Designing a minibinder against a cytochrome c domain

The target is a cytochrome c domain-containing protein from Betaproteobacteria. Its site is largely nonpolar, formed by a helical stretch from Asn29 to Cys35, loop residues Pro38 and Met43 to Pro45, and a segment from Glu73 to Pro81.

Target sequence: MRIPILLAAALSVGAAHAADPVVGRTKANAACAVCHGPNGMSMVPNAPHLAGQPTIYLVEQLKNYRSGKRPHEVMGVIAKPLTDTEIEDLAAWYSSLQISVQVP

The starting binder has 80 residues and faces this site with two helices and their connecting loop.

Starting sequence: SALSLLQEERRFVSEILQAADNLLRLVRKSPKATEKTEKAAEKIVIEALAAATTIAEEFRKMRAKKLAEGGGGEDEEEEQ

Structure prediction before any mutation:
Amino acid sequence: MRIPILLAAALSVGAAHAADPVVGRTKANAACAVCHGPNGMSMVPNAPHLAGQPTIYLVEQLKNYRSGKRPHEVMGVIAKPLTDTEIEDLAAWYSSLQISVQVP
Amino acid sequence: SALSLLQEERRFVSEILQAADNLLRLVRKSPKATEKTEKAAEKIVIEALAAATTIAEEFRKMRAKKLAEGGGGEDEEEEQ
Repeated sequence: MRIPILLAAALSVGAAHAADPVVGRTKANAACAVCHGPNGMSMVPNAPHLAGQPTIYLVEQLKNYRSGKRPHEVMGVIAKPLTDTEIEDLAAWYSSLQISVQVP
Repeated sequence: SALSLLQEERRFVSEILQAADNLLRLVRKSPKATEKTEKAAEKIVIEALAAATTIAEEFRKMRAKKLAEGGGGEDEEEEQ
């Protein structure tokens, strides 16, 4: 008896997911946007613009806030429950934003 | 369009208000947060809401400009 059955379940194995900026945007709008703006442009004096910052930098800083390596009274609390996947998605969203600069 | 600018203003205001509420709830629920943490978050939210008011005013100005540009009717346009 042959088993010609294709392992179609093997075709459902996708590639590892890349960070998803759409999921990152949804997460950012839940809490981050009040300080960093819906477009990654800070709305408050003590929060930096995040738009266009390098992905690796954003990931490292969020991990540092989460661990306490980079202390901040508010960001330490915000970052604490973030998973690695959420951090990557947030970084993908903010790093995807394009900025332009006008020289005075 | 004037209508899309109004919709963007309303979306922006709604998103900022919801994000402010979510931030304060997250801070107040956190076992790591102290009274200092809560006061810092409240101050930041007050500053952000003030900035949001300014941004909403800019949407209103842009919408008013769009309505003036698309306005028609009885008035004759002044030469310029």

All structures are computed, and every change in binding reflects how a prediction model rates the interface, with nothing measured. Each variant is built on the current lead and compared with it. Residues belong to the binder unless marked as the target's.

1. Q: In helix 2, Ile44 rests against target Cys35, Val44 and Val74, Ala51 meets target Met43, and Ile55 grazes that methionine. What does Ile44Val/Ala51Leu/Ile55Leu do? A: It ranks far lower, and the model cannot place it reliably. A leucine at 51 might crowd the methionine, but the three effects cannot be separated.

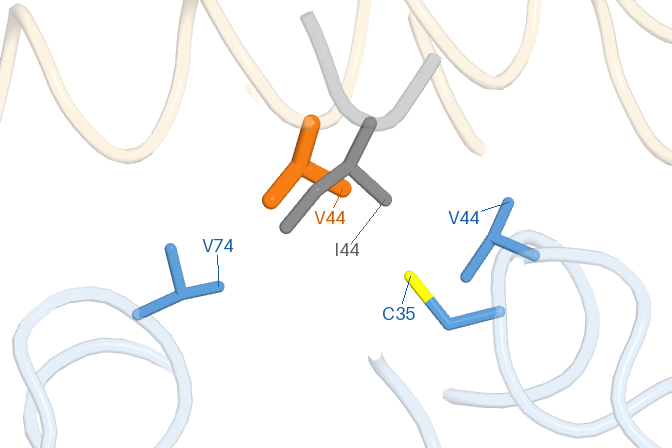
Ile44Val beside target Cys35, Val44 and Val74, with the old side chain gray, the new one orange and target residues blue. Throughout, dashed lines are the polar contacts of just the one model drawn; a bond that most other predictions lack is treated as absent in the text.

2. Q: Ala19 in helix 1 lies against target Ala31 and Val34, while loop residue Gly73 makes no lasting contact. How does Ala19Ser/Gly73Asp fare? A: It is predicted to bind more tightly and becomes the current lead. Ser19 hydrogen-bonds to the backbone of target Ala33 and Val34; Ala20 now meets target Val34, and Ile55 target Met43. Asp73 stays off the interface, so the likelier cause is serine, which adds a hydroxyl with little bulk.

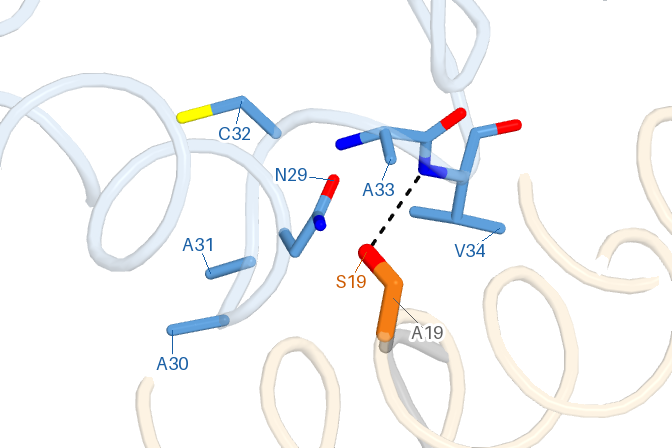
Ala19Ser with target residues Asn29 through Val34.

3. Q: Leu23 in helix 1 touches target Val34 and Ile78, Ile44 touches target Val44 and Val74, and Ala48 in helix 2 meets target Val34. What follows from Leu23Tyr/Ile44Leu/Ala48Phe? A: Predicted binding is much weaker, and no dependable complex emerges. Two aromatic rings near the same valine may overfill the space.

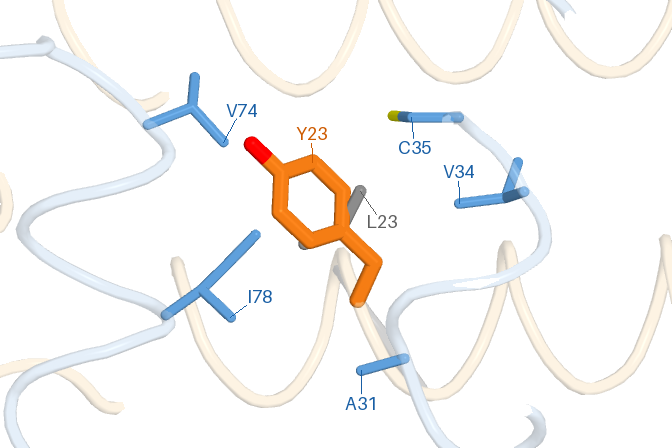
Leu23Tyr, laid onto the earlier design's pose, near target Val34, Cys35 and Ile78.

4. Q: In helix 2, Lys36 forms a salt bridge with target Glu73, and Glu47 skims target Met43, Val44 and Pro45. What about Lys36Arg/Glu47Gln? A: The ranking is about the same, so the lead stays. Arginine keeps the positive charge and the salt bridge, while glutamine remains as peripheral as the glutamate it replaces.

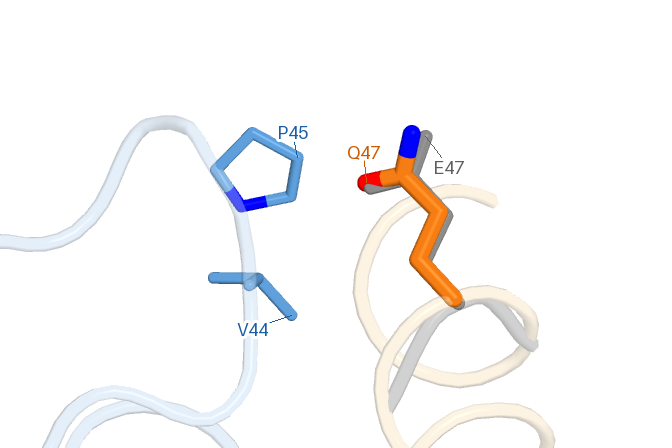
Glu47Gln beside target Val44 and Pro45.

5. Q: In helix 1, Glu15 brushes target Asn29 and Pro38, and Leu26 leans on target Val77; Ile44 sits against target Val44 and Val74. Where does Glu15Ala/Leu26Glu/Ile44Arg land? A: It ranks far lower. Ala15 settles against target Asn29, but Glu26 only grazes target Val77 and Pro81, and Arg44 trades both valines for target Cys35. Charged side chains probably suit these greasy surfaces poorly.

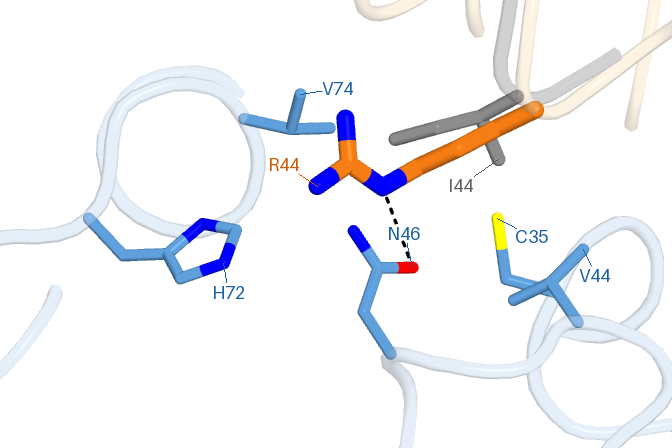
Ile44Arg among target Cys35, Val44, Asn46, His72 and Val74.

6. Q: Ile16 in helix 1 spans target Val34, Pro38 and Met43, and Leu23 reaches target Val34 and Ile78. What is the effect of Ile16Tyr/Leu23Ile? A: The variant is predicted to bind far more weakly, and its position on the target is uncertain. Tyrosine adds bulk and isoleucine branches closer to the backbone; either could spoil a close fit.

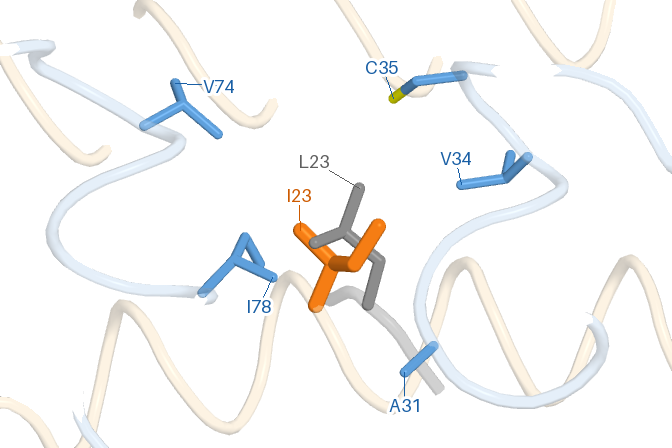
Leu23Ile near target Val34, Cys35 and Ile78.

7. Q: In helix 2, Thr37 hydrogen-bonds to target Glu73 and touches target Val77, while Ala40 skims target Glu73 and Val74. Leu23 adjoins target Val34 and Ile78. How does Leu23Val/Thr37His/Ala40Met compare? A: It ranks much lower. Val23 keeps the same partners and Met40 makes firmer contact with its neighbours, but His37 loses the hydrogen bonds and Ile55 leaves target Met43. The missing polar anchor is one plausible cause.

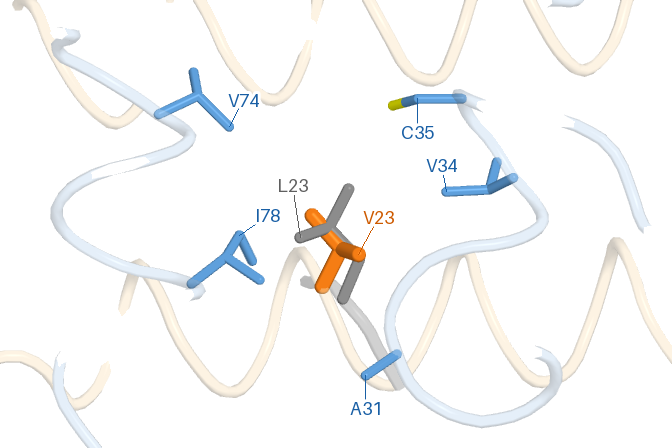
Leu23Val near target Val34, Cys35 and Ile78.

8. Q: Leu23 covers target Val34 and Ile78, and Leu26, a helical turn away, covers target Val77. What happens with Leu23Phe/Leu26Pro? A: Predicted binding is far weaker, with no trustworthy placement. Proline lacks the backbone NH that a helix relies on, and phenylalanine may be too large here.

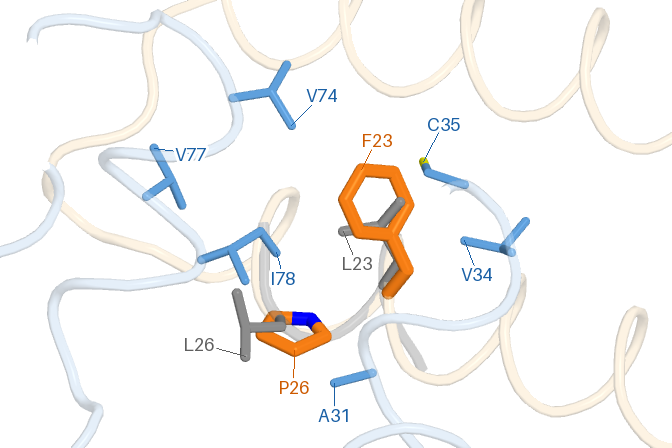
Leu23Phe and Leu26Pro with target Val34, Val74, Val77 and Ile78.

9. Q: Ser19 hydrogen-bonds to the backbone of target Ala33 and Val34, Asn22 in helix 1 to that of target Ala30, and Ala48 touches target Val34. What comes of Ser19Leu/Asn22Ile/Ala48Leu? A: It ranks far lower, and the model finds no convincing arrangement. The new side chains cannot form hydrogen bonds, and leucines at 19 and 48 probably crowd target Val34.

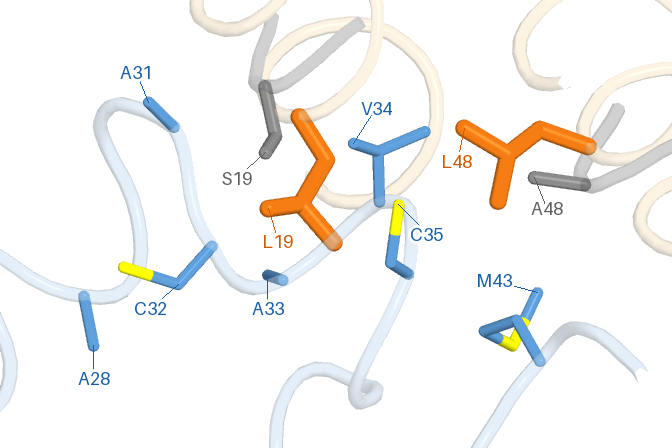
Ser19Leu and Ala48Leu, laid onto the earlier design's pose, near target Ala31 through Cys35 and Met43.

10. Q: Ile16 contacts target Val34, Pro38 and Met43, Ser30 in the connecting loop grazes target Val77, and Ile44 meets target Val44 and Val74. What does Ile16Gln/Ser30Glu/Ile44Val do? A: Predicted binding is essentially unchanged, and the lead stays. Gln16 exchanges nonpolar contacts for hydrogen bonds to the backbone of target Ala33 and Val34, Glu30 lies against target Val77, and Val44 touches target Cys35 and Val44. Valine's tolerance here suggests that variant 1 suffered from its leucines, though the backgrounds differ.

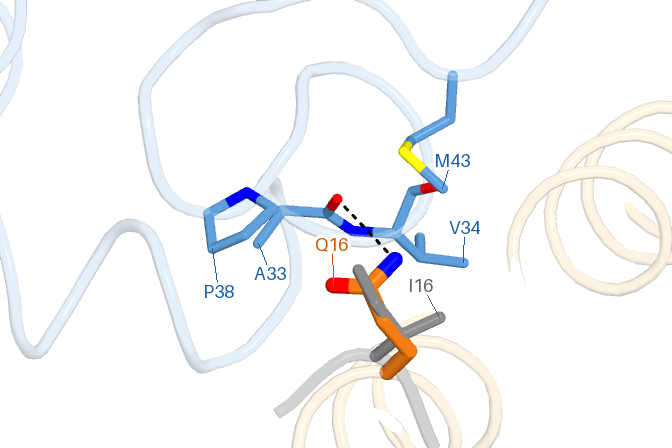
Ile16Gln with target Ala33, Val34, Pro38 and Met43.

11. Q: Glu15 lightly touches target Asn29 and Pro38, as Ala52 in helix 2 does target Met43. How does Glu15Asp/Ala52Lys fare? A: It is predicted to bind more weakly. Asp15 sits more firmly against both partners and Lys52 stays marginal, while Ile16 loses target Val34 and Ile44 shifts from target Val44 to Cys35. Aspartate favors helices less than glutamate does, which may contribute.

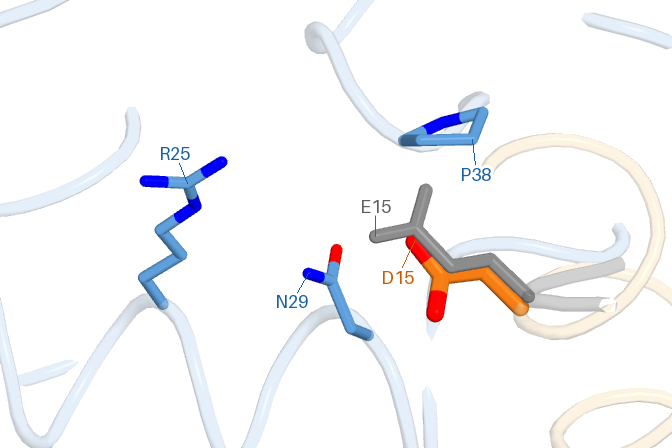
Glu15Asp with target Arg25, Asn29 and Pro38.

12. Q: Asn22 hydrogen-bonds to target Ala30, Leu26 rests on target Val77, and Glu47 skims target Met43 to Pro45. What about Asn22Ala/Leu26Ala/Glu47Arg? A: The variant ranks far lower. Both alanines hardly reach the target, although Arg47 now lies against target Pro45. That gain apparently cannot replace the lost hydrogen bond and nonpolar cover.

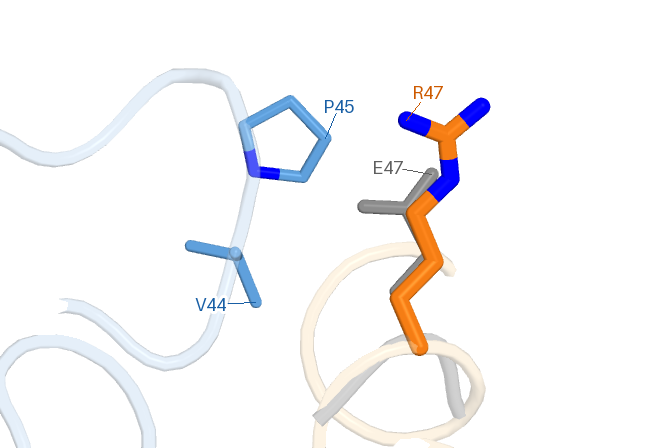
Glu47Arg beside target Val44 and Pro45.

13. Q: Arg11 in helix 1 has no stable target partner, Glu15 brushes target Asn29 and Pro38, and Lys36 pairs with target Glu73. Where does Arg11Gln/Glu15Ala/Lys36Arg land? A: It ranks higher and becomes the current lead. Gln11 stays clear and Arg36 keeps the salt bridge. Ala15 nestles against target Asn29 and Pro38, Gln18 gains target Ala30, and Ser19 gains target Ala31 while giving up its hydrogen bond to target Ala33. A small, helix-friendly alanine may let helix 1 settle closer, though no variant isolates it, and it could not rescue variant 5.

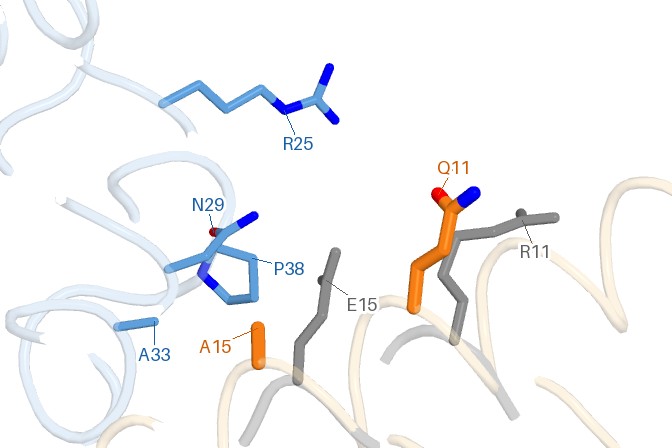
Glu15Ala and Arg11Gln with target Arg25, Asn29, Ala33 and Pro38.

14. Q: Neither Thr54 in helix 2 nor loop residue Glu74 makes persistent contact with the target. What is the effect of Thr54Glu/Glu74Asp? A: The ranking holds about level, and neither substitution is kept. Both new side chains also stay off the interface, which probably explains the indifference.

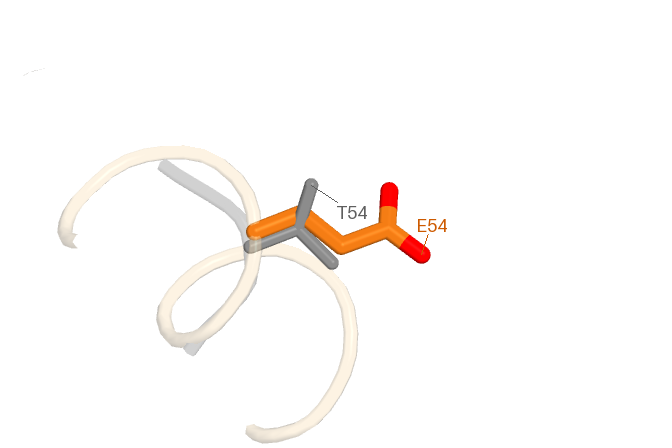
Thr54Glu, with no target residue close enough to be drawn.

15. Q: Phe12 in helix 1 lies across target Pro38 and Met43, and Ala51 just reaches that methionine. How does Phe12Tyr/Ala51Val compare? A: It ranks lower. Val51 gains a firmer hold on target Met43, but Tyr12 and Ile55 both lose it, and Ile16 leaves target Ala33. The added hydroxyl may displace the ring, or the valine may compete for space.

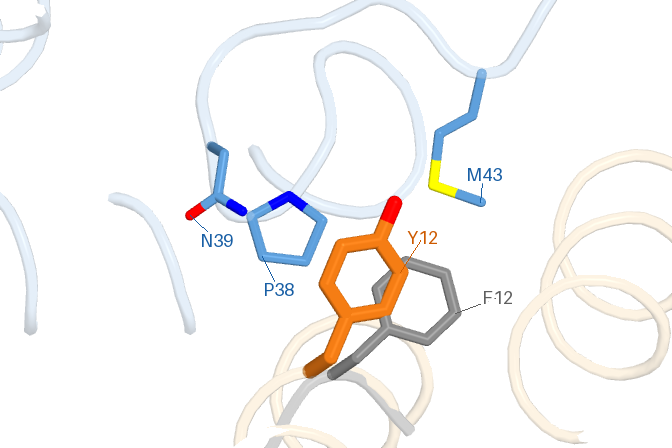
Phe12Tyr with target Pro38, Asn39 and Met43.

16. Q: Ser30 grazes target Val77, Ala40 target Glu73 and Val74, and Ala51 target Met43. What happens with Ser30Asp/Ala40Leu/Ala51Val? A: Predicted binding is much the same, so the lead stands. Asp30 forms a salt bridge with target Lys80, Leu40 meets target Val74, and Val51 meets target Met43. These gains may be offset by lost hydrogen bonds from Asn22 to target Ala30 and Thr34 to target Glu73. Tolerance of Val51 here points tentatively to tyrosine as the problem in variant 15.

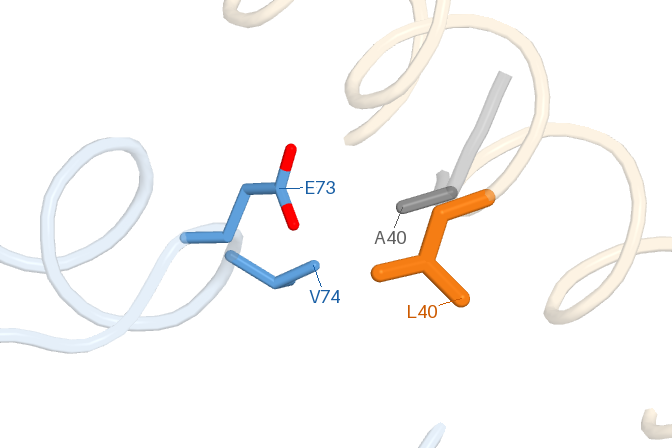
Ala40Leu beside target Glu73 and Val74.

17. Q: Ser19 fits against target Ala31, Ala33 and Val34, hydrogen-bonding to the valine's backbone, and Ala20 touches the same valine. What follows from Ser19Asn/Ala20Pro? A: The variant is predicted to bind much more weakly and cannot be docked with any certainty. Proline likely distorts helix 1, and asparagine may be too big for the serine's niche.

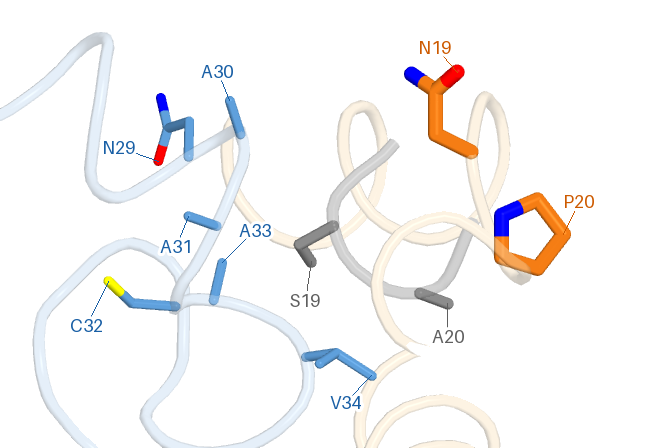
Ser19Asn and Ala20Pro, laid onto the earlier design's pose, with target Asn29 through Val34.

18. Q: Asn22 hydrogen-bonds to the backbone of target Ala30, and Thr34 in the connecting loop to target Glu73. What does Asn22Asp/Thr34Ser do? A: It ranks far lower. Ser34 preserves its hydrogen bond, whereas Asp22 loses its own and rests on target Ala31. Aspartate cannot donate to a backbone carbonyl. Since variant 16 loses that bond without a net penalty, the new charge may also matter.

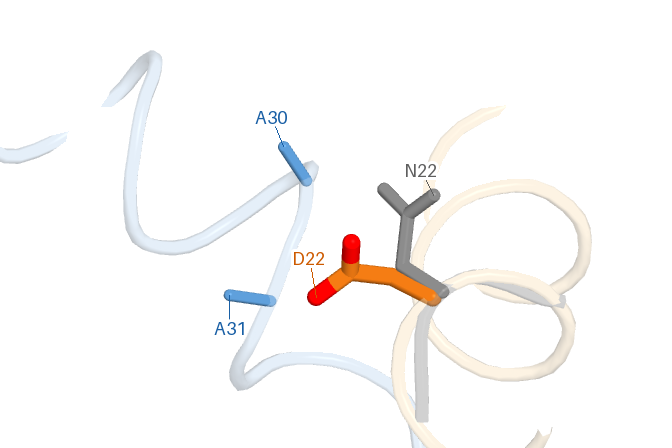
Asn22Asp beside target Ala30 and Ala31.

The best design overall is variant 13, which carries Arg11Gln/Glu15Ala/Ala19Ser/Lys36Arg/Gly73Asp. It is predicted to bind more tightly than the start, and its interface is modelled with confidence.

Final sequence: SALSLLQEERQFVSAILQSADNLLRLVRKSPKATERTEKAAEKIVIEALAAATTIAEEFRKMRAKKLAEGGGDEDEEEEQ

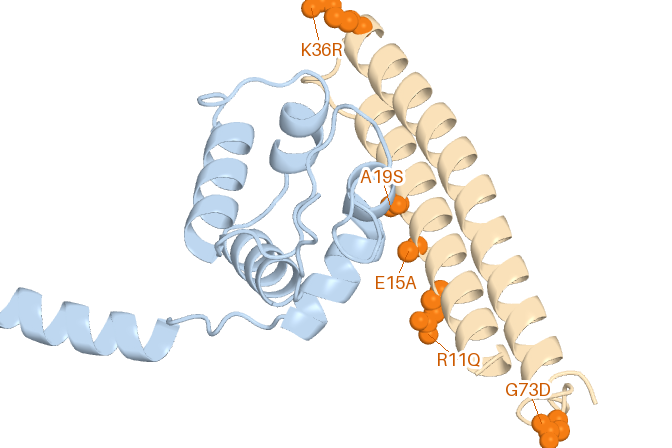
The final complex, with the target pale blue, the binder pale orange and side chains that differ from the start shown as orange spheres.

What does this target want from a binder? The predictions favor small side chains facing target Asn29 to Val34: alanine at 15, 20 and 48, and serine at 19, where a hydroxyl can reach the target backbone. They favor nonpolar cover on either side, with Phe12, Ile16 and Ile55 around target Pro38 and Met43, Leu23 and Leu26 on target Val77 and Ile78, and Ile44 on target Val74. Glutamine at 16 and valine at 44 appear tolerable. The preferred polar anchors are Asn22 at target Ala30, and Thr34, Thr37 and a positive residue at 36 around target Glu73.

The predictions disfavor bulk at 19 or 48, charge at 22, 26 or 44, and proline in helix 1. Every variant that replaces Leu23 or Asn22 ranks far lower. Because substitutions always come in groups, each of these preferences remains an inference.